# Side-chain swaps in a minibinder against a pyridoxamine 5'-phosphate oxidase domain protein

A loop tryptophan was the landmark of this site, which also included a hydrophobic stretch, a group of threonines and several basic side chains. The target was the pyridoxamine 5'-phosphate oxidase N-terminal domain-containing protein from a Deltaproteobacteria bacterium, and a 64-residue minibinder met it with two helices and an acidic tail.

Target sequence: MNKKIIVWGLFLLCGVTQLQTATAGEGGNVLSDEIKAALKSESYIYVATRRANGEWSTAAPIWFMYDGEAVYFTTEPKSHKARRIQRGSPVRISVGRTDGPTFEGTAQFIKDAETVDRMGTAYSEKYWIAKLGLFRPRSARVTAGKTVAVKVMPGS

Starting binder: MKDKAEIEAGGYKFIFNLKGPNALENVEKAIEKAASIVEVDDELQDAFMDVFELVSDVNEEDDD

The two are predicted to dock like this:
Amino acid sequence: MNKKIIVWGLFLLCGVTQLQTATAGEGGNVLSDEIKAALKSESYIYVATRRANGEWSTAAPIWFMYDGEAVYFTTEPKSHKARRIQRGSPVRISVGRTDGPTFEGTAQFIKDAETVDRMGTAYSEKYWIAKLGLFRPRSARVTAGKTVAVKVMPGS
Amino acid sequence: MKDKAEIEAGGYKFIFNLKGPNALENVEKAIEKAASIVEVDDELQDAFMDVFELVSDVNEEDDD
């Protein structure tokens, strides 16, 4: 008489197979549904960059905007992450927690005032302190060199 | 070792702890408290933004 306790394992495999099917037609630059959901609901991301020795840095917390396609943040121009990105480092993003849903992406600096001001609007909708007008990204800070804005496109 | 930041405003001295697993949330709460005590002009708002961005940099450096 066969015991059907192993049926649980088969459902887990079917679930994994369905996730793989969802990525089949995308070409590698599309975030998984798990990561997209986390980007829509979580307050913080944790950003890591490559050190010169090839190791990932400690993932550090930061505010962000997700526009459905890319992830945006601002950082201090002399930060380790900003300097490594300037030298061509990829970015690894963990969403909500350091061990949360994770992806890698290609980073570029942006100075586009419209995009930076949209980040300010998105921050004021997400973070209560920015809603009070006390704190948000502004294009003037980027133009003055006080901060740098980074766009992260998912993928290699 | 740069694990704290200090901002003077409205006769108060605000001290922020930049290190730790919840540092960004803790700084956010501390700025909320500071903003309930003093008036926040554009200059103070920029100083708060600098502190937020320092949190990320400081926590990158604790891999010594």
């Amino acid at each position: 008489m066969n015991k059907k306790i192993i049926v649980w394992g088969l459902f887990l495999l079917c679930g994994v197979t369905q996730l793989q099917t969802a990525t089949a037609g995308e070409g590698g630059n599309v975030l998984s549904d798990e990561i997209k959901a986390a980007l829509k609901s979580e307050s913080y991301i944790y950003v890591a960059t490559r050190r010169a020795n090839g190791e990932w840095s400690t993932a550090a917390p930061i505010w962000f905007m997700y526009d459905g396609e890319a992830v945006y943040f601002t950082t201090e121009p002399k930060s380790h992450k900003a300097r490594r990105i300037q030298r061509g480092s990829p970015v690894r993003i963990s969403v909500g927690r350091t061990d949360g849903p994770t992806f890698e992406g290609t980073a570029q600096f942006i100075k586009d005032a419209e995009t930076v001001d949209r980040m300010g609007t998105a921050y004021s909708e997400k973070y209560w302190i920015a809603k009070l007008g006390l704190f948000r990204p502004r294009s003037a800070r980027v133009t003055a060199g006080k901060t740098v804005a980074v766009k992260v496109m998912p993928g290699s | 070792m740069k694990d704290k930041a200090e901002i003077e405003a409205g006769g108060y001295k605000f001290i922020f702890n930049l290190k730790g697993p919840n540092a960004l949330e803790n700084v956010e709460k501390a700025i909320e408290k500071a903003a309930s005590i003093v008036e926040v002009d554009d200059e103070l708002q920029d100083a708060f933004m600098d502190v937020f961005e320092l949190v990320s940099d400081v926590n990158e450096e604790d891999d010594d």

Every structure and outcome here was computed, with nothing measured. Each step was compared with the baseline, meaning the best design up to that point.

## Step 1: E61->N

In the binder's tail, E61 lay against target H80 and hydrogen-bonded to it. Asparagine was predicted to be neutral, so the baseline stood. N61 only grazed target T58, suggesting that the original bond was dispensable.

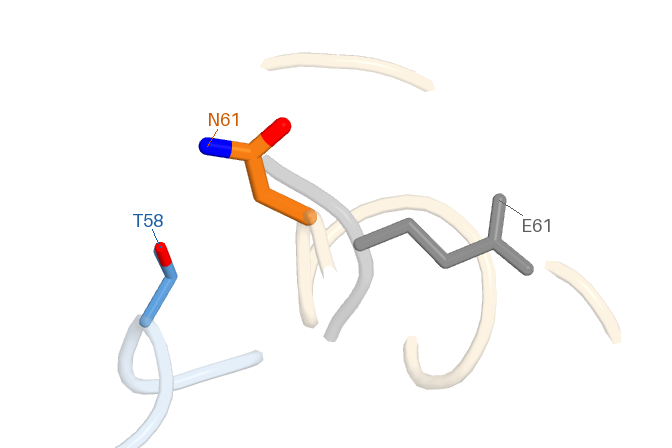
E61->N near target T58, with the old binder overlaid on the new pose, the old side chain gray, the new one orange and the target blue. These views use one predicted model apiece and draw its polar contacts as dashes; the description keeps to bonds found in a majority of the models.

## Step 2: P21->H

Binder P21 sat in a loop without lasting target contact. The swap came out neutral in the prediction and was dropped. Histidine merely brushed target Y46, probably too lightly to matter.

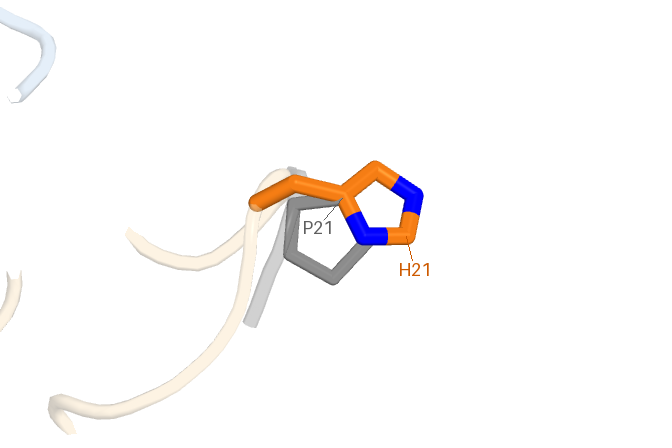
P21->H, with no target residue close enough to draw.

## Step 3: D63->Y

Near the binder's end, D63 formed a salt bridge with target R51. Tyrosine was predicted to be neutral and was not kept. It found no stable partner, so the bridge apparently contributed little.

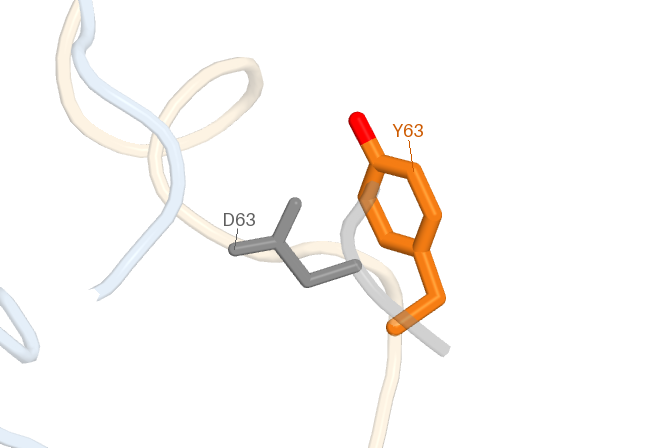
D63->Y, with the old binder overlaid on the new pose and no target residue nearby.

## Step 4: Q45->V

On binder helix 2, Q45 hydrogen-bonded to the backbone of target G133 and L134 and touched F135. The predicted effect was neutral, leaving the baseline unchanged. Valine cannot make those side-chain bonds, but it rested against target R136, which may have compensated.

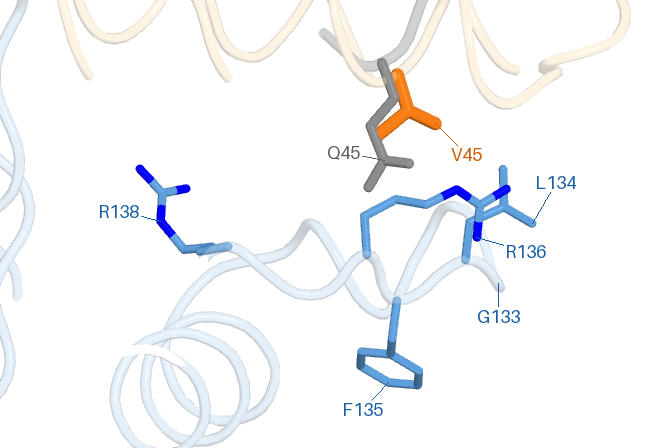
Q45->V with target G133, L134, F135, R136 and R138.

## Step 5: D57->G

Binder D57, late in helix 2, touched target S79 and bonded to the backbone of H80. Removing its side chain was predicted to be neutral, and aspartate stayed. Glycine hardly reached target S79 and K81, although a new contact between binder L54 and target E76 may have offset the loss.

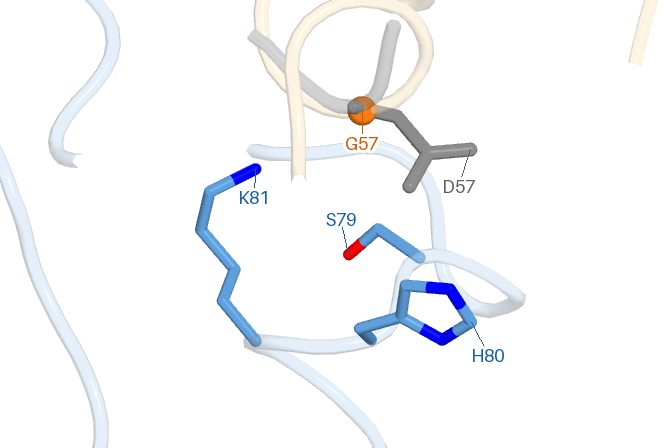
D57->G beside target S79, H80 and K81.

## Step 6: F48->R

Binder F48, on helix 2, leaned against target F135. Arginine was predicted to be deleterious and was rejected. The variant could not be placed reliably on the target, but a charged group plausibly made a poor neighbor for that aromatic ring.

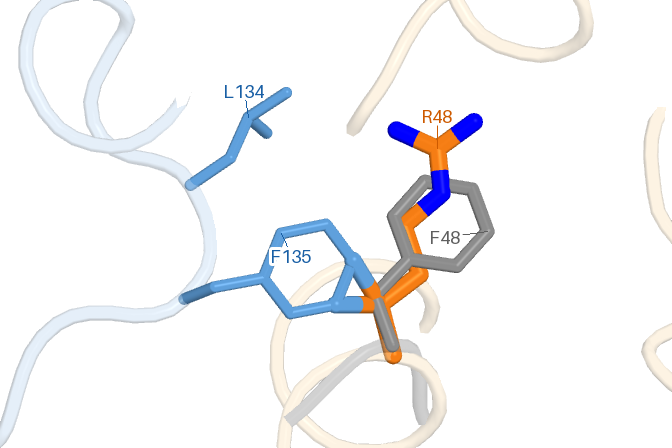
F48->R with target L134 and F135.

## Step 7: E53->D

From binder helix 2, E53 hydrogen-bonded to target T74 and T147 and paired with R141. Shortening it was neutral by prediction, so the baseline held. Aspartate preserved those bonds and the salt bridge, which likely explained the tolerance.

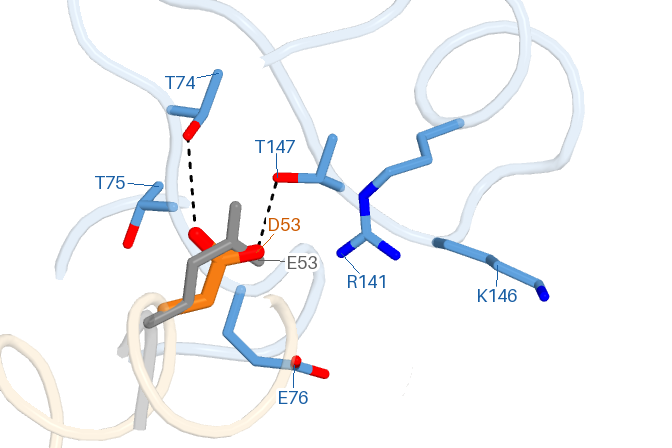
E53->D among target T74, T75, E76, R141 and T147.

## Step 8: P21->G

This swap replaced the binder's loop proline, which had no regular target partner. Glycine was predicted to be neutral and was set aside. It had no partner either, and rigidity here seemed unimportant.

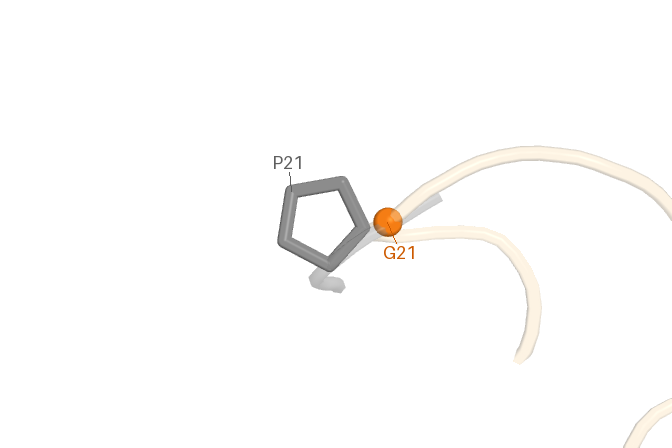
P21->G, with no target residue within drawing range.

## Step 9: E32->K/V55->L/D62->E

Binder E32, on helix 1, touched target W128. Binder V55, on helix 2, had no persistent contact, and tail residue D62 skimmed target T58. Together the swaps were predicted to be neutral, and none was adopted. K32 still lay on target W128, L55 remained unengaged, and E62 hydrogen-bonded to target H80. Contacts lost elsewhere may have balanced that gain.

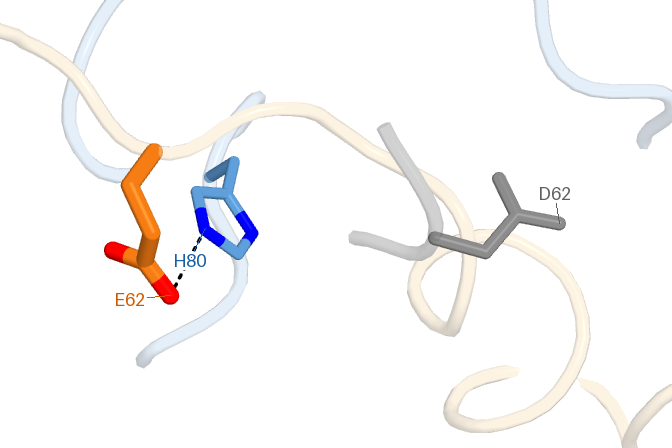
D62->E near target H80, with the old binder overlaid on the new pose.

## Step 10: E28->S/F52->L/D63->L

Binder E28, on helix 1, hydrogen-bonded to target Y44. Both it and F52, on helix 2, touched the landmark tryptophan, target W63, while binder D63 paired with target R51. The prediction was neutral, and the starting design remained the baseline. L52 still reached target W63, perhaps preserving enough hydrophobic contact. S28 only brushed target W63 and I129, as L63 did target R51.

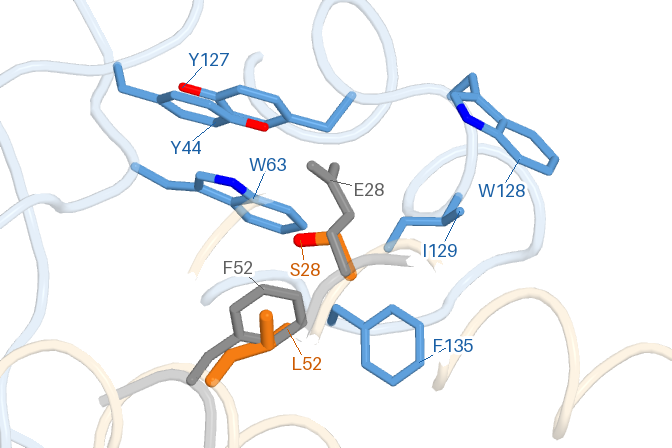
E28->S/F52->L with target Y44, W63, I129 and F135.

## Step 11: V55->E

Binder V55 made no sustained contact with the target. Glutamate was predicted to be deleterious and was discarded. No dependable complex emerged, and lost contacts could not explain the result. Since leucine had been tolerated in step 9, the position may have needed a nonpolar residue to support the binder's fold.

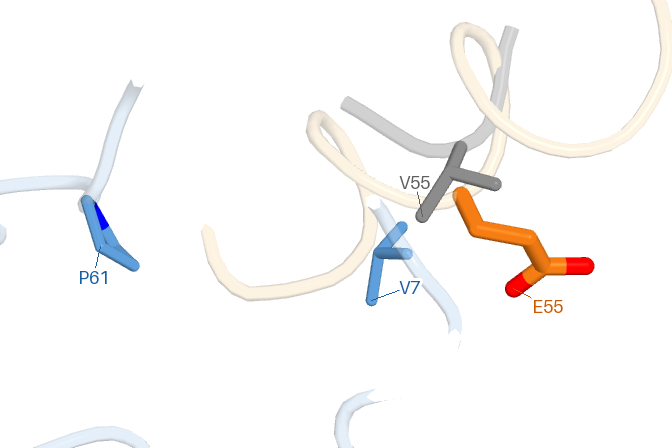
V55->E with target V7 and P61.

## Step 12: E28->I

Binder E28 held a carboxylate beside target W63 while bonding to Y44. Isoleucine was predicted to be strongly beneficial, and this variant became the baseline. I28 nestled against target W63, I129 and F135. A branched hydrocarbon probably filled this greasy patch without the cost of stripping water from a charge. Serine in step 10 had also removed the charge, but was presumably too small and polar to fill the space.

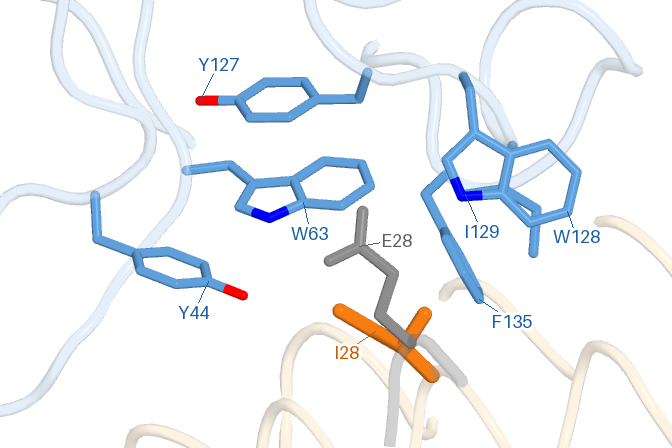
E28->I among target Y44, W63, I129 and F135.

## Step 13: E53->L

In the new baseline, binder E53 still bonded to target T74 and T147 and formed a salt bridge with R141. The swap was predicted to be beneficial and was carried forward alongside I28. Leucine gave up those polar bonds and settled against target T74, T75, E76 and T147. Threonines carry methyl groups and glutamate has a hydrocarbon stem, so this polar-looking surface may have rewarded nonpolar packing over either acid.

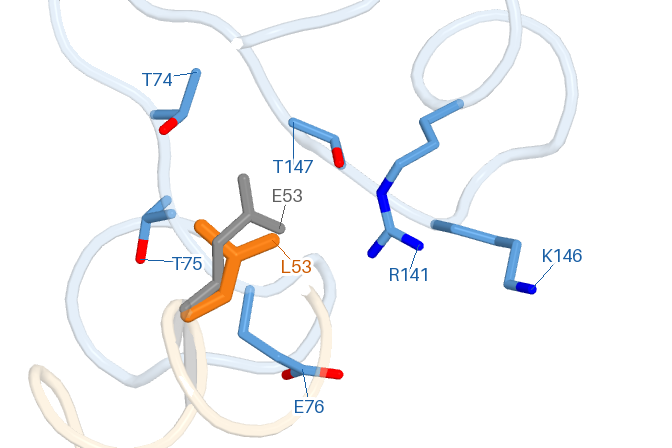
E53->L with target T74, T75, E76, R141 and T147.

## Step 14: L53->H

Binder L53 occupied that threonine-lined surface beside target E76. The prediction for histidine was strongly deleterious, so leucine stayed. With no trustworthy binding arrangement, the cause was uncertain. A rigid polar ring might have matched neither leucine's packing nor the acids' pairing with target R141.

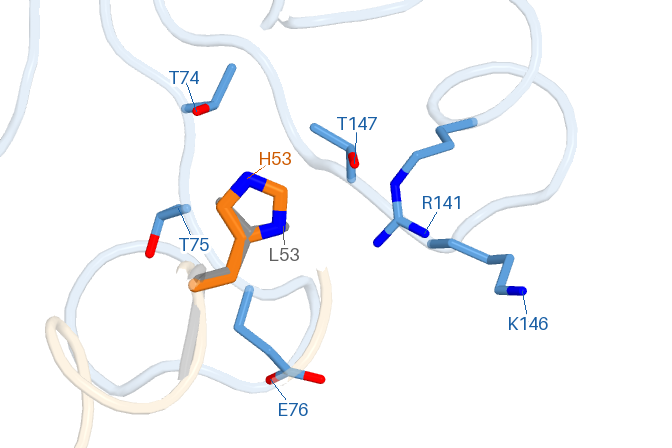
L53->H overlaid on the earlier pose, near target T74, T75, E76 and T147.

## Step 15: E25->T/F52->L/D63->N

Binder E25, on helix 1, grazed target Y44, and binder F52 lay against target W63 and F135. In the tail, D63 touched target R51 and A52 and formed salt bridges with R84 and R87. This combination was predicted to be strongly deleterious and was rejected. It yielded no reliable complex, and no single swap could be blamed. Losing the aromatic ring was one possibility, although F52->L had been tolerated with different neighbors in step 10.

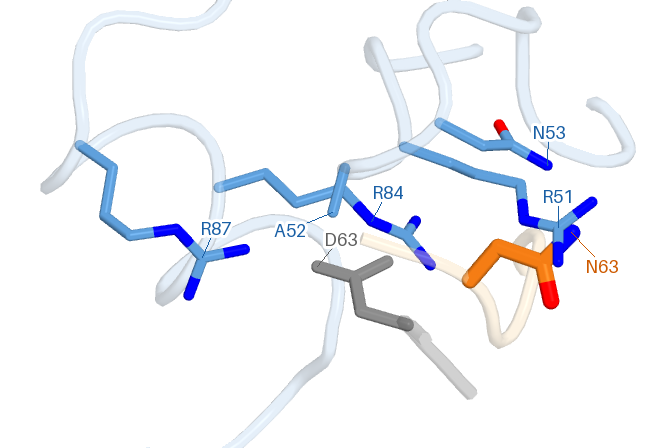
D63->N overlaid on the earlier pose, near target R51, A52, R84 and R87.

## Step 16: F48->Q

By now, binder F48 made only glancing contact with target L134 and F135. Glutamine had a strongly deleterious predicted effect and was not retained. Yet Q48 touched both residues and hydrogen-bonded to the backbone of target F135, while binder S56 and D57 lost hydrogen bonds farther along the helix. Taken with step 6, this suggested that phenylalanine helped seat helix 2 in a way these polar replacements could not.

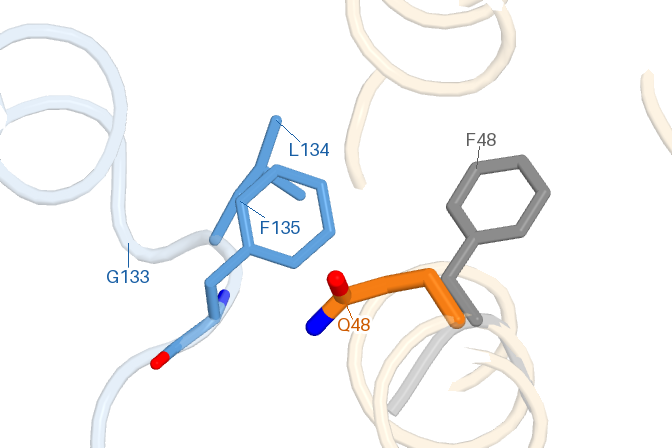
F48->Q beside target G133, L134 and F135.

## Step 17: E32->K/E61->D/D63->T

Binder E32 rested on target W128 and I129. Binder E61 touched target R51, hydrogen-bonded to T58, and used its backbone to bond to H80 and R84. Binder D63 touched target R51 and A52 and paired with R84 and R87. The set was predicted to be beneficial and became the baseline.

K32 kept the same neighbors, D61 gained a salt bridge with target R51, and T63 hydrogen-bonded to target R51 and, through its backbone, R84. The tail may have fitted this basic region better, but no swap was tested alone, so the credit belonged to the group.

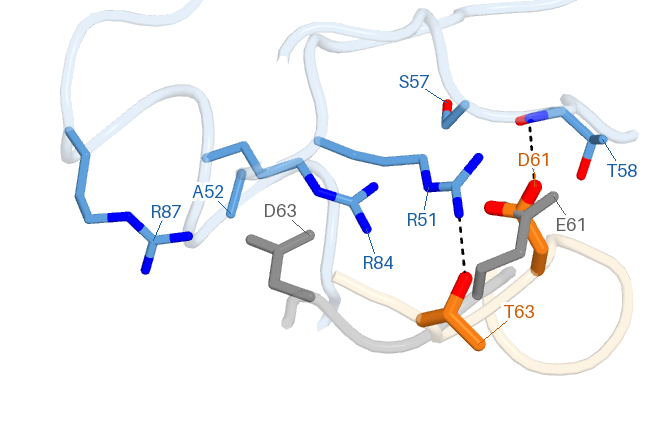
E61->D/D63->T with target R51, T58, R84 and R87.

## The resulting design

The best design carried E28->I/E32->K/E53->L/E61->D/D63->T, a combination predicted to be strongly beneficial relative to the start.

Final binder: MKDKAEIEAGGYKFIFNLKGPNALENVIKAIKKAASIVEVDDELQDAFMDVFLLVSDVNEDDTD

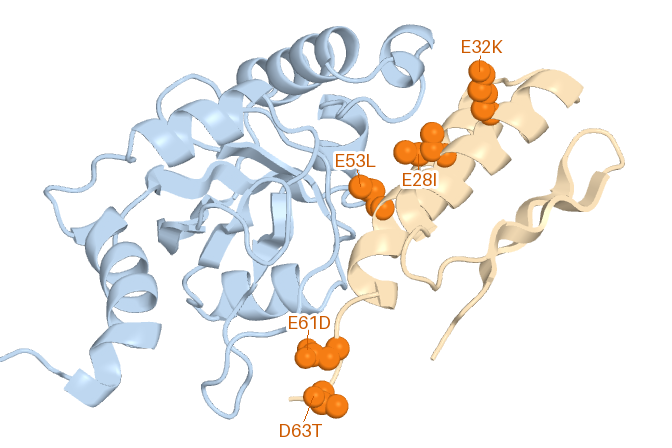
The final complex, with the target pale blue, the binder pale orange and the changed side chains as orange spheres.

## What this target wanted from a binder

The predictions favored hydrophobic coverage of target W63, I129 and F135. Binder I28 gave the clearest gain there, with I31, M49 and F52 completing the patch. They also favored leucine at binder position 53 against the target's threonines, even at the price of a salt bridge.

Around that core, the favored design matched acids to bases: binder D46 with target R138, R141 and K146, binder D50 with target R141, binder E60 with target K81, and binder D61 with target R51. Of these positions, only 61 was varied. Binder positions 21, 45 and 57 tolerated the swaps tried.

The predictions argued against arginine or glutamine at binder position 48, glutamate at 55, histidine at 53, and the combination E25->T/F52->L/D63->N. They favored keeping 48 and 55 nonpolar, even though neither was prominent in the final interface.